The surface that this minibinder covers is an exposed, glycine-rich strand and its neighboring loops on a WGR domain-containing protein from Flavobacterium.

Target sequence: MLKLYKLTDNQLHYWETWNKDQKTAIVHWGIVGQRGQDKEVKDGLFSNFRKTVQKEINKKLKDGYTEFNEDKLFFLEIEYKIEGFGTEQDLDKRHRLESKLDGILGWTGLGHTDGGSIGSGTMEAGCIVVDFEIAKKVIEVNLKNTEFADYTRIYKIDNQ

Starting binder sequence: METYIVELDGLKIKLPKETAYIKKITRKNKLYVDVNGEIYKAKSKYAKVILRDDDGNEQKLPH

Modelled complex:
Amino acid sequence: MLKLYKLTDNQLHYWETWNKDQKTAIVHWGIVGQRGQDKEVKDGLFSNFRKTVQKEINKKLKDGYTEFNEDKLFFLEIEYKIEGFGTEQDLDKRHRLESKLDGILGWTGLGHTDGGSIGSGTMEAGCIVVDFEIAKKVIEVNLKNTEFADYTRIYKIDNQ
Amino acid sequence: METYIVELDGLKIKLPKETAYIKKITRKNKLYVDVNGEIYKAKSKYAKVILRDDDGNEQKLPH
Repeated sequence: MLKLYKLTDNQLHYWETWNKDQKTAIVHWGIVGQRGQDKEVKDGLFSNFRKTVQKEINKKLKDGYTEFNEDKLFFLEIEYKIEGFGTEQDLDKRHRLESKLDGILGWTGLGHTDGGSIGSGTMEAGCIVVDFEIAKKVIEVNLKNTEFADYTRIYKIDNQ
Repeated sequence: METYIVELDGLKIKLPKETAYIKKITRKNKLYVDVNGEIYKAKSKYAKVILRDDDGNEQKLPH
């Protein structure tokens, strides 16, 4: 899996690739926060998909795409009220939320989940994202009218 | 006053029940416990965190 980014006209663009199976790669690209577009890359008569993907990677690198600077990543938490130290039902809800967030963040080029916390009246799902304000808005839209809409706040934890 | 004891990896941390703040944290596939603002790193992400009260009741905090 490889994720590349380029800032163009104050919009962060992403381009990523991963293997769907032993014969197919997915290439997915767009503007961070948007679903973007994807395609399959498969073996041809005189080519293999790995070489085809590597050529696309090299072109993106020449076009100024780079991996994201880890020092500029945001940690984002989505907080929920619980009773006491939490129950197995609370933890199960958090795990279902984490699965949904991975889908939301992955398909918008924003990032992925990273653990969580539970105890003393709250539980939190953790996310690592390239842009906090975009991620917060996308998460709010996607959680509306779901069992996960009852968060108390969405906030960032800076690495400062 | 009533107290809790938090047990993690053989460590026992005693604290007043009425002001207790105890939270399990998972990040980057590692387990931590926050006990009144002090962060303890577990030896394993599978470590048990046990909460014990003055009556000897114990519970495994949810994982």

All structures here, and all gains and losses in binding, come from computation and not from experiment.

In the starting design, the binder's third strand runs alongside the target's stretch from Asp114 to Ser120. Binder residues Ile22, Lys24 and Thr26 pair backbone to backbone with target Ser120, Ile118 and Gly116, while Lys23, Ile25 and Arg27 meet the target through their side chains. Nearby, binder Tyr4, Ile22, Leu51 and Leu61 gather around Phe85, in a target loop. Each round mutates the current lead, the best design so far, and is judged against it.

Round 1 makes the mutation L51A, and predicted affinity decreases. Leu51, on the binder's sixth strand, rests against target Phe85, whereas alanine keeps no lasting contact with the target. The shorter side chain probably leaves part of the aromatic ring without hydrophobic cover. The starting design remains the current lead.

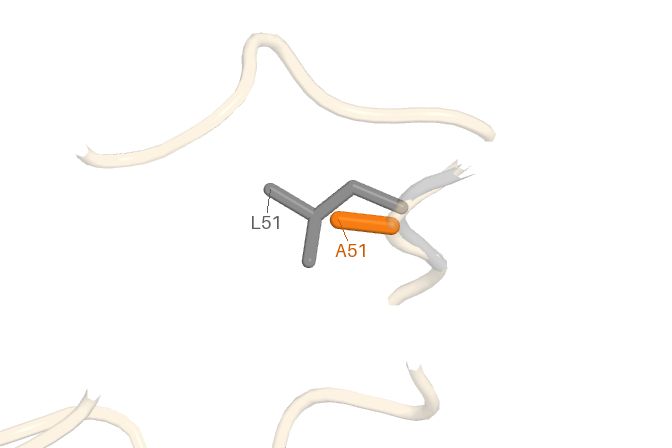
L51A, with the old binder laid onto the new pose, the old side chain in gray and the new in orange; target residues, blue in other close-ups, are too distant to be drawn. Only one of the repeated predictions is pictured each time, with dashes for its possible hydrogen bonds; only those that persist from model to model count as bonds in the text.

In round 2, R27M is computed to be strongly unfavorable. Arg27, at the end of the binder's third strand, lies against target Phe75, and with methionine there the binder cannot be placed reliably on the target. Methionine is also long and flexible, so the loss may reflect arginine's flat, positively charged tip, which suits an aromatic ring with acidic neighbors.

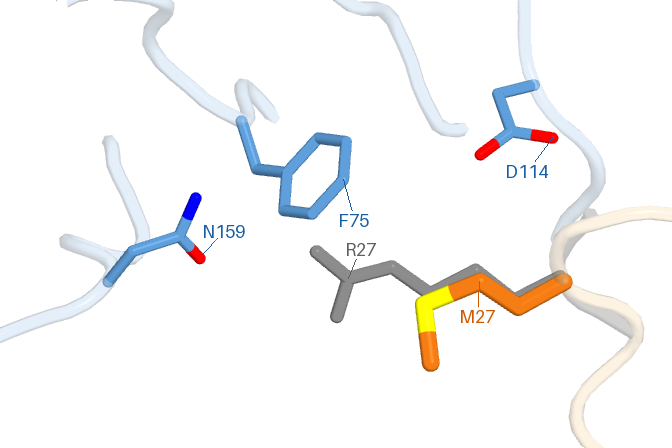
R27M laid onto the earlier design's pose, with target Phe75, Asp114 and Asn159.

Round 3 combines K23L with L51V, and predicted affinity is much lower. Binder Lys23 stretches across target Ser117, Ile118 and Gly119, hydrogen bonds to the backbones of Gly119 and Thr122 and to the Thr122 side chain, and forms a salt bridge with Glu124. Leucine can supply none of those polar interactions, and valine at binder position 51 has less reach toward target Phe85. The variant has no trustworthy bound structure, and the blame cannot be divided between the mutations.

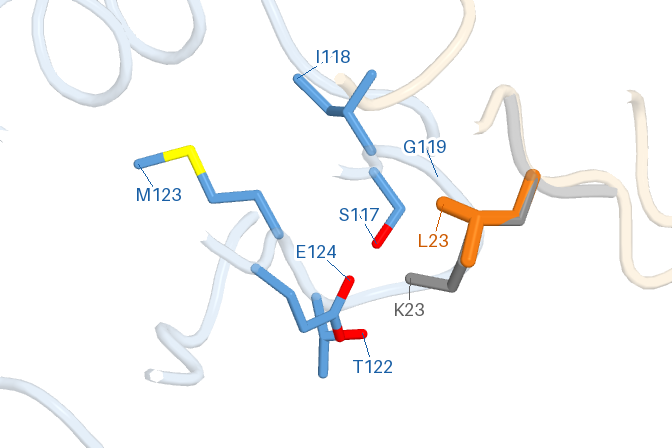
K23L laid onto the earlier design's pose, with target residues including Ser117, Gly119, Thr122 and Glu124.

With P62K in round 4, the design is less likely to bind, by the model. Pro62, in the binder's tail, nestles against target Gly86 and Ile118; lysine lies along Thr87 and Glu88 instead. The backbone of binder His63 gains a hydrogen bond to target Arg94, but binder Thr26 loses touch with Gly115. Lysine forms no salt bridge with Glu88, and its new contacts seem a poor exchange for proline's compact nonpolar fit.

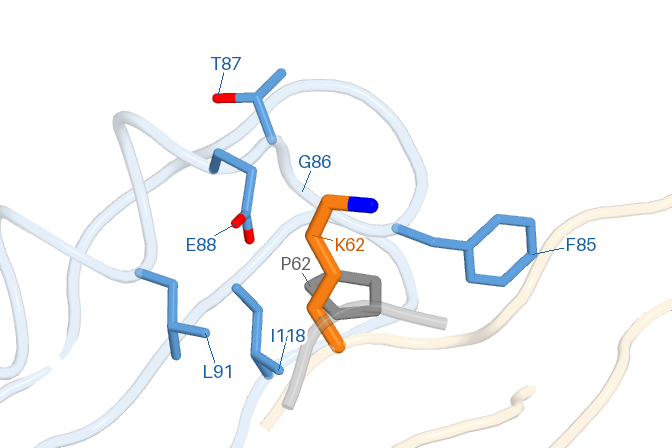
P62K beside target Gly86, Thr87, Glu88 and Ile118.

Round 5 pairs I22V with T26S, and predicted affinity is essentially unchanged. Both mutations trim a side chain on the binder's third strand. Val22 keeps isoleucine's contact with target Phe85 and its hydrogen bonds with Ser120. Ser26 gives up the contact with target Gly115 but stays paired with Gly116. These positions may tolerate trimming because they work largely through the backbone, although opposing effects could also cancel. Neither mutation is kept.

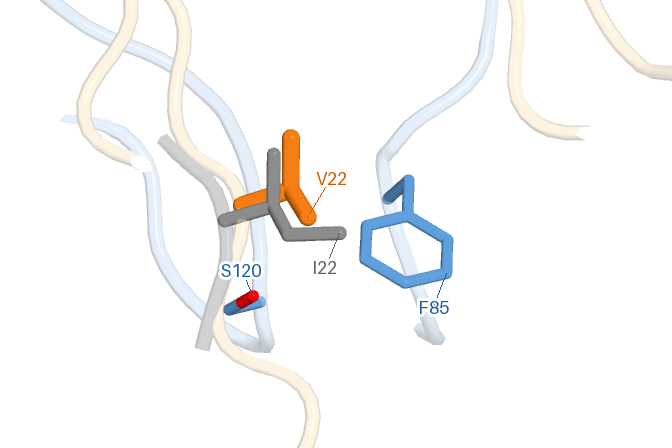
I22V with target Phe85 and Ser120.

Round 6 tries T26V, and predicted affinity increases. Valine preserves the backbone pairing with target Gly116, though threonine's contact with Gly115 goes. In the binder's tail, Pro62 now meets target Glu88, and the His63 backbone hydrogen bonds to the same residue. The contacts at position 26 do not explain the gain; valine's strong preference for strands may steady the pairing edge. The T26V design becomes the current lead.

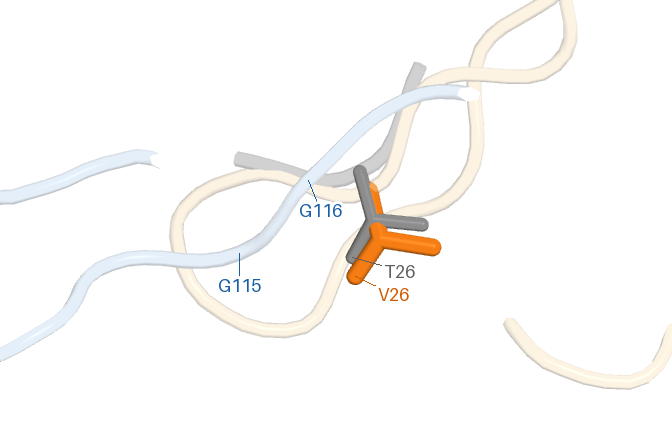
T26V next to target Gly115 and Gly116.

K23V and I25H come together in round 7 and are computed to be highly unfavorable. The binder adopts a different pose, in which neither new side chain holds on to the target. Gone are Lys23's bonds to target Gly119, Thr122 and Glu124, and Ile25's contact with Ser117. As in round 3, removing the lysine's charged tip is a plausible cause, but the polar ring at position 25 may contribute too.

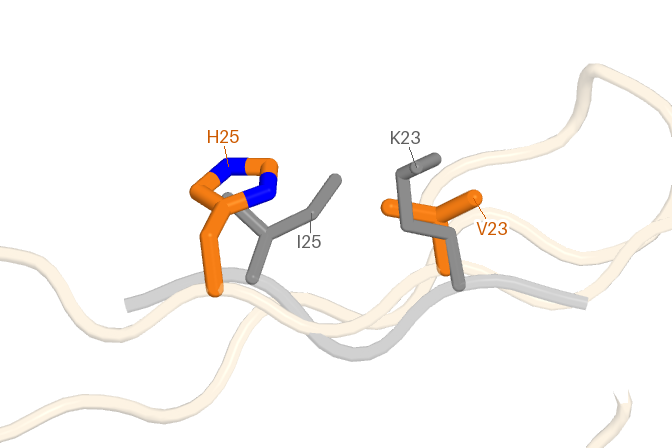
K23V and I25H, with the old binder laid onto the new pose and no target residue near enough to be drawn.

Round 8 introduces R27H, and predicted affinity decreases sharply. In the current lead, Arg27 both leans on target Phe75 and forms a salt bridge with Glu77. The histidine variant yields no dependable arrangement of the complex. Being shorter and mostly uncharged, histidine probably cannot stand in for arginine between the target's ring and its acidic group.

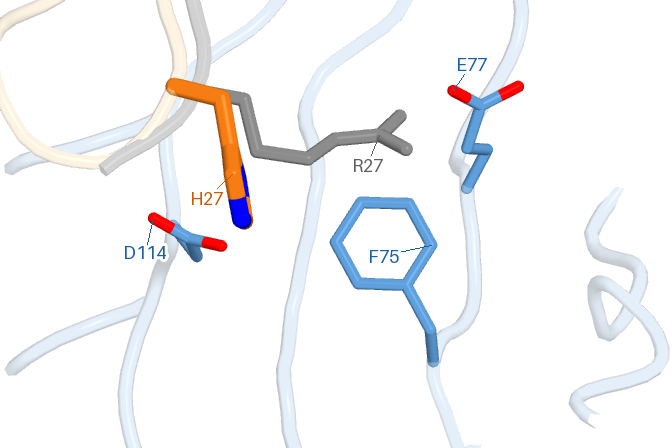
R27H laid onto the earlier design's pose, with target Phe75, Glu77 and Asp114.

In round 9 the mutations are K24Q and P62T, and predicted affinity is higher. Binder Gln24 retains the strand pairing with target Ile118 and adds a hydrogen bond from its side chain to that residue's backbone. Binder Thr62 stays against target Leu91 and Ile118 and hydrogen bonds to Glu88, but lacks proline's contacts with Gly86 and Thr87. The bond from binder His63 to Glu88 also disappears. Either new hydrogen bond could account for the gain, and this round alone cannot separate them. Both mutations join T26V in the current lead.

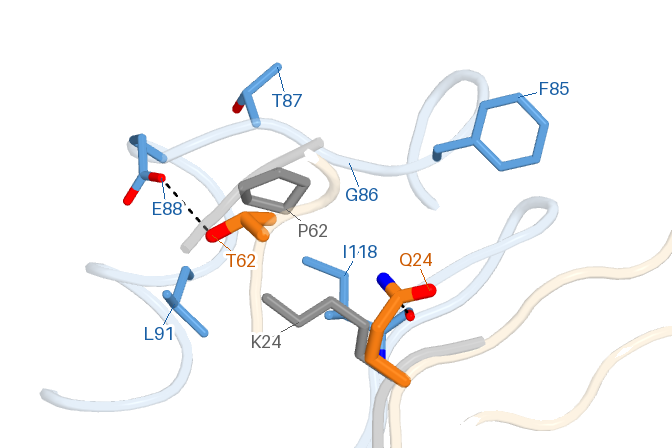
P62T and K24Q, with target residues including Gly86, Glu88, Leu91 and Ile118.

R27E, in round 10, leaves the design less likely to bind, by the model. Arginine's contact with target Phe75 is lost, and glutamate puts a negative charge close to target Asp114. The backbone of the adjacent binder residue, Lys28, also stops hydrogen bonding to Asp114. Repulsion between the carboxylates may be loosening this end of the strand.

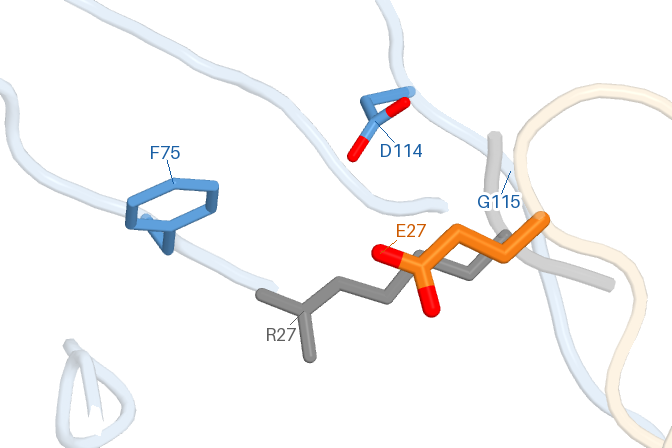
R27E with target Phe75, Asp114 and Gly115.

Round 11 tests R27L, for which predicted affinity is lower. Leucine settles against target Asp114 in place of Phe75, and binder Lys28 again loses its hydrogen bond to Asp114. A new contact between binder Thr62 and target Thr87 does not compensate. Since leucine is neutral, repulsion cannot be the whole story at position 27; the loss of arginine's own interactions seems to matter.

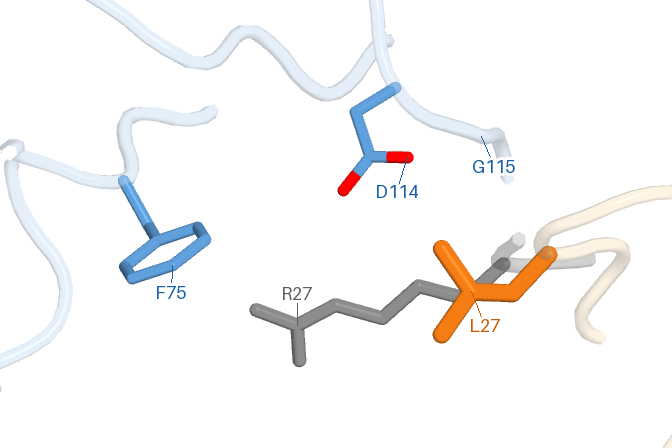
R27L alongside target Phe75, Asp114 and Gly115.

Round 12 brings Y4H and Q59S, with a large decrease in predicted affinity. Tyr4, on the binder's first strand, sits against target Phe85, while Gln59, on the seventh, only grazes it. Neither replacement maintains a target contact. The third strand suffers as well: Lys23 loses its bonds to the target backbone at Gly119 and Thr122, and Gln24 its side-chain bond to Ile118. Tyrosine's closer contact makes Y4H the likelier cause, though it is not tested alone.

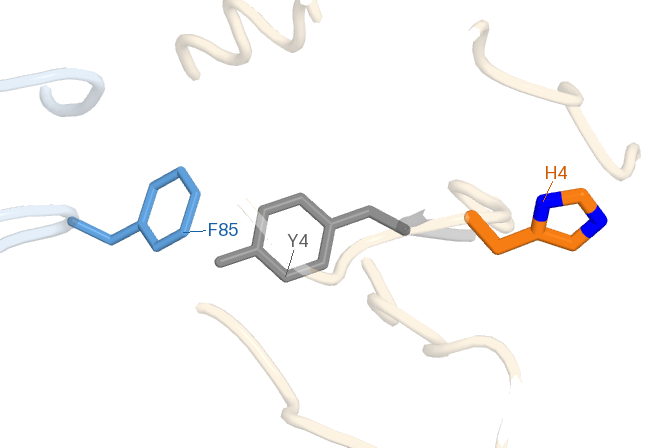
Y4H and target Phe85.

The mutation in round 13, H63F, is computed to be unfavorable. His63, the binder's last residue, just brushes target Leu91, Arg94 and Ile118. Phenylalanine makes firmer contact with Arg94 and Gly116, but target Ile118 loses both the side-chain hydrogen bond from binder Gln24 and its contact with binder Thr62. The larger ring appears to win its place at the expense of more useful interactions.

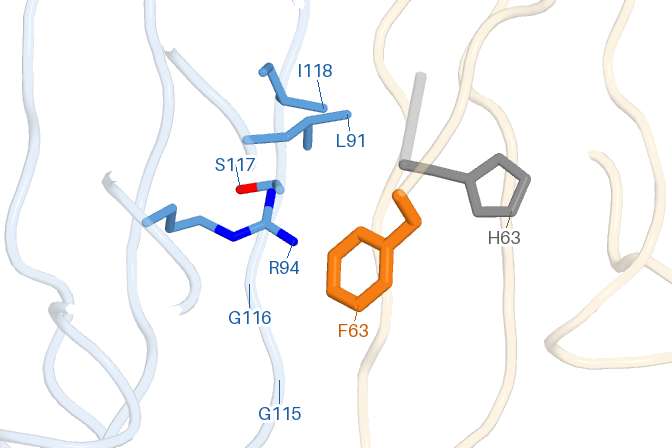
H63F among target residues including Leu91, Arg94, Gly116 and Ile118.

Round 14 makes A20L, and predicted affinity decreases. Ala20, in the loop before the binder's third strand, is only in glancing contact with target Ser120. Leucine reaches target Phe85, but binder Tyr4 no longer does, and binder Thr62 trades target Ile118 for Thr87. The added bulk seems to displace an existing partner of Phe85 instead of enlarging the cluster around it.

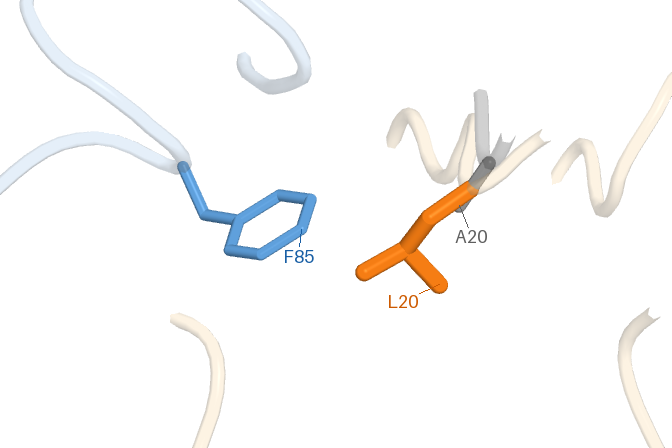
A20L and target Phe85.

Round 15 repeats A20L together with K23R, and the design is far less likely to bind, by the model. Leu20 again takes over from binder Tyr4 at target Phe85. Arg23 keeps the salt bridge with target Glu124 and the hydrogen bonds to Gly119 and Thr122, and adds one to Ser117, but it lacks lysine's close fit along Ser117 and Ile118. The loss exceeds that of A20L alone, which suggests that, at least in this background, the site needs lysine's slim shape as well as its charge.

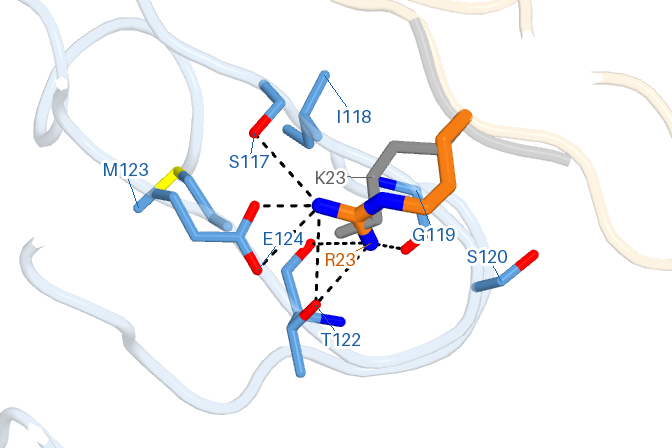
K23R with target residues including Ser117, Ile118, Gly119, Thr122 and Glu124.

In round 16, T62P restores the original proline, and predicted affinity increases. The binder's tail gives up threonine's hydrogen bond to target Glu88, keeps its contacts with Leu91 and Ile118, and regains Gly86. A rigid, snug ring is apparently worth more here than a hydrogen bond that must compete with water. This design becomes the current lead. It differs from the round 6 design only by K24Q, so the predicted gain in round 9 can now be credited to the glutamine.

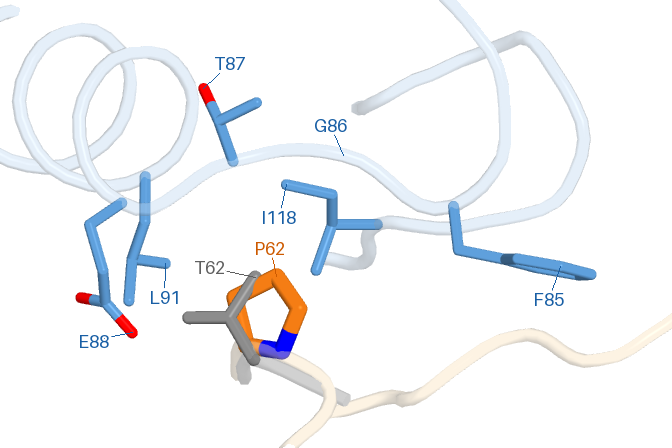
T62P with target residues including Gly86, Glu88, Leu91 and Ile118.

With R27I in round 17, predicted affinity is lower. In the current lead, Arg27 lies against target Phe75 and forms a salt bridge with Asp114. Isoleucine only skims Asp114 and Gly115, and the backbone bond from binder Lys28 to Asp114 is lost. A branched nonpolar residue suits position 26, but one position along it seems to lack the necessary reach and charge.

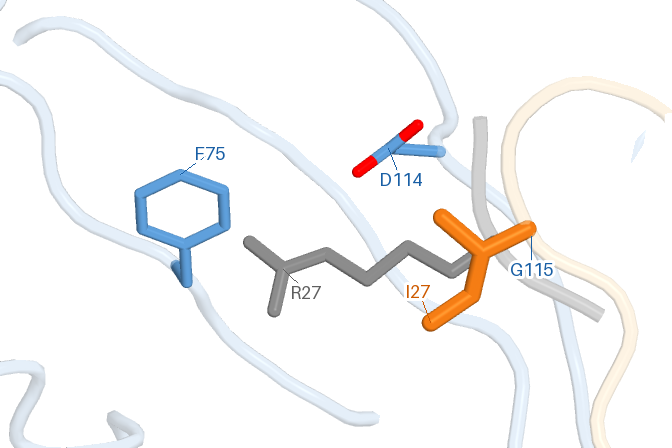
R27I near target Phe75, Asp114 and Gly115.

Round 18 combines Y4M and I25N, a pair computed to be very unfavorable. Binder Met4 fails to hold tyrosine's contact with target Phe85. Binder Asn25 still touches target Ser117, as isoleucine does, but asparagine is more polar and generally less suited to a strand. A thinner cluster around Phe85, a less stable pairing strand, or both could be responsible. Neither mutation is kept.

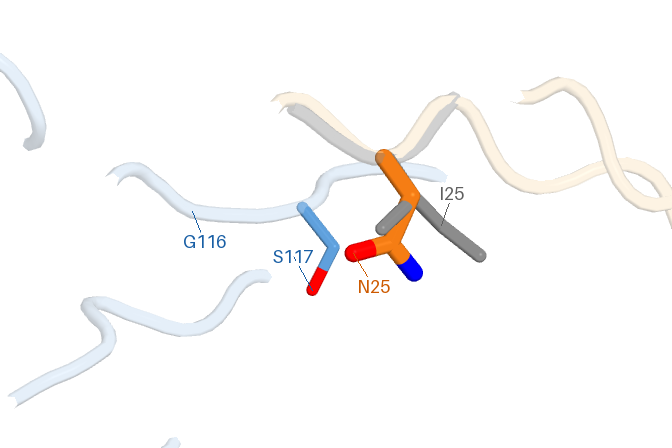
I25N with target Gly116 and Ser117.

The best design overall is the one from round 16, carrying K24Q and T26V. Its predicted affinity is much higher than that of the starting design, and its interface is modelled with confidence.

Final binder sequence: METYIVELDGLKIKLPKETAYIKQIVRKNKLYVDVNGEIYKAKSKYAKVILRDDDGNEQKLPH

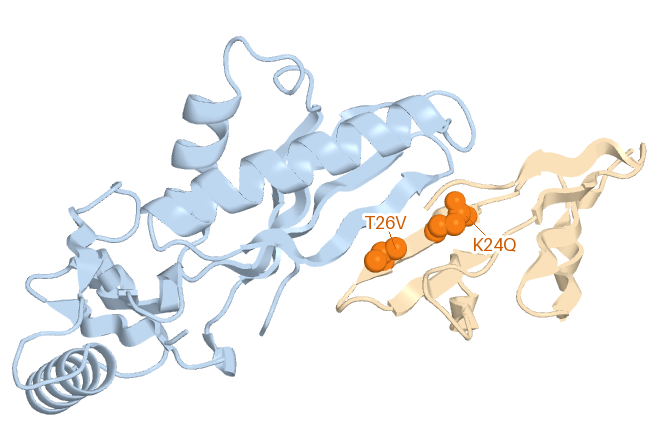
The whole final complex, with the target in pale blue, the binder in pale orange and the side chains changed by K24Q and T26V as orange spheres.

Against this target, the predictions favor a binder strand whose positions 22, 24 and 26 pair with the backbone of target Ser120, Ile118 and Gly116. Glutamine at 24 adds a side-chain hydrogen bond to that pairing, and valine does better than threonine at 26. They favor lysine at binder position 23, reaching to target Thr122 and Glu124, and arginine at 27, between target Phe75 and the nearby acidic residues. Every replacement tried at 27, whether nonpolar, acidic or histidine, lowers predicted affinity.

Beside the strand, the predictions favor aromatic and aliphatic cover for target Phe85 from binder Tyr4, Ile22, Leu51 and Leu61, and a proline at 62 against target Gly86, Leu91 and Ile118. Binder Tyr4, Lys23 and Ile25 look best left alone, although the evidence for each comes from paired mutations. The other changes to avoid, by the model, are shortening Leu51 and adding hydrophobic bulk at binder positions 20 or 63, where new contacts come at the cost of existing ones.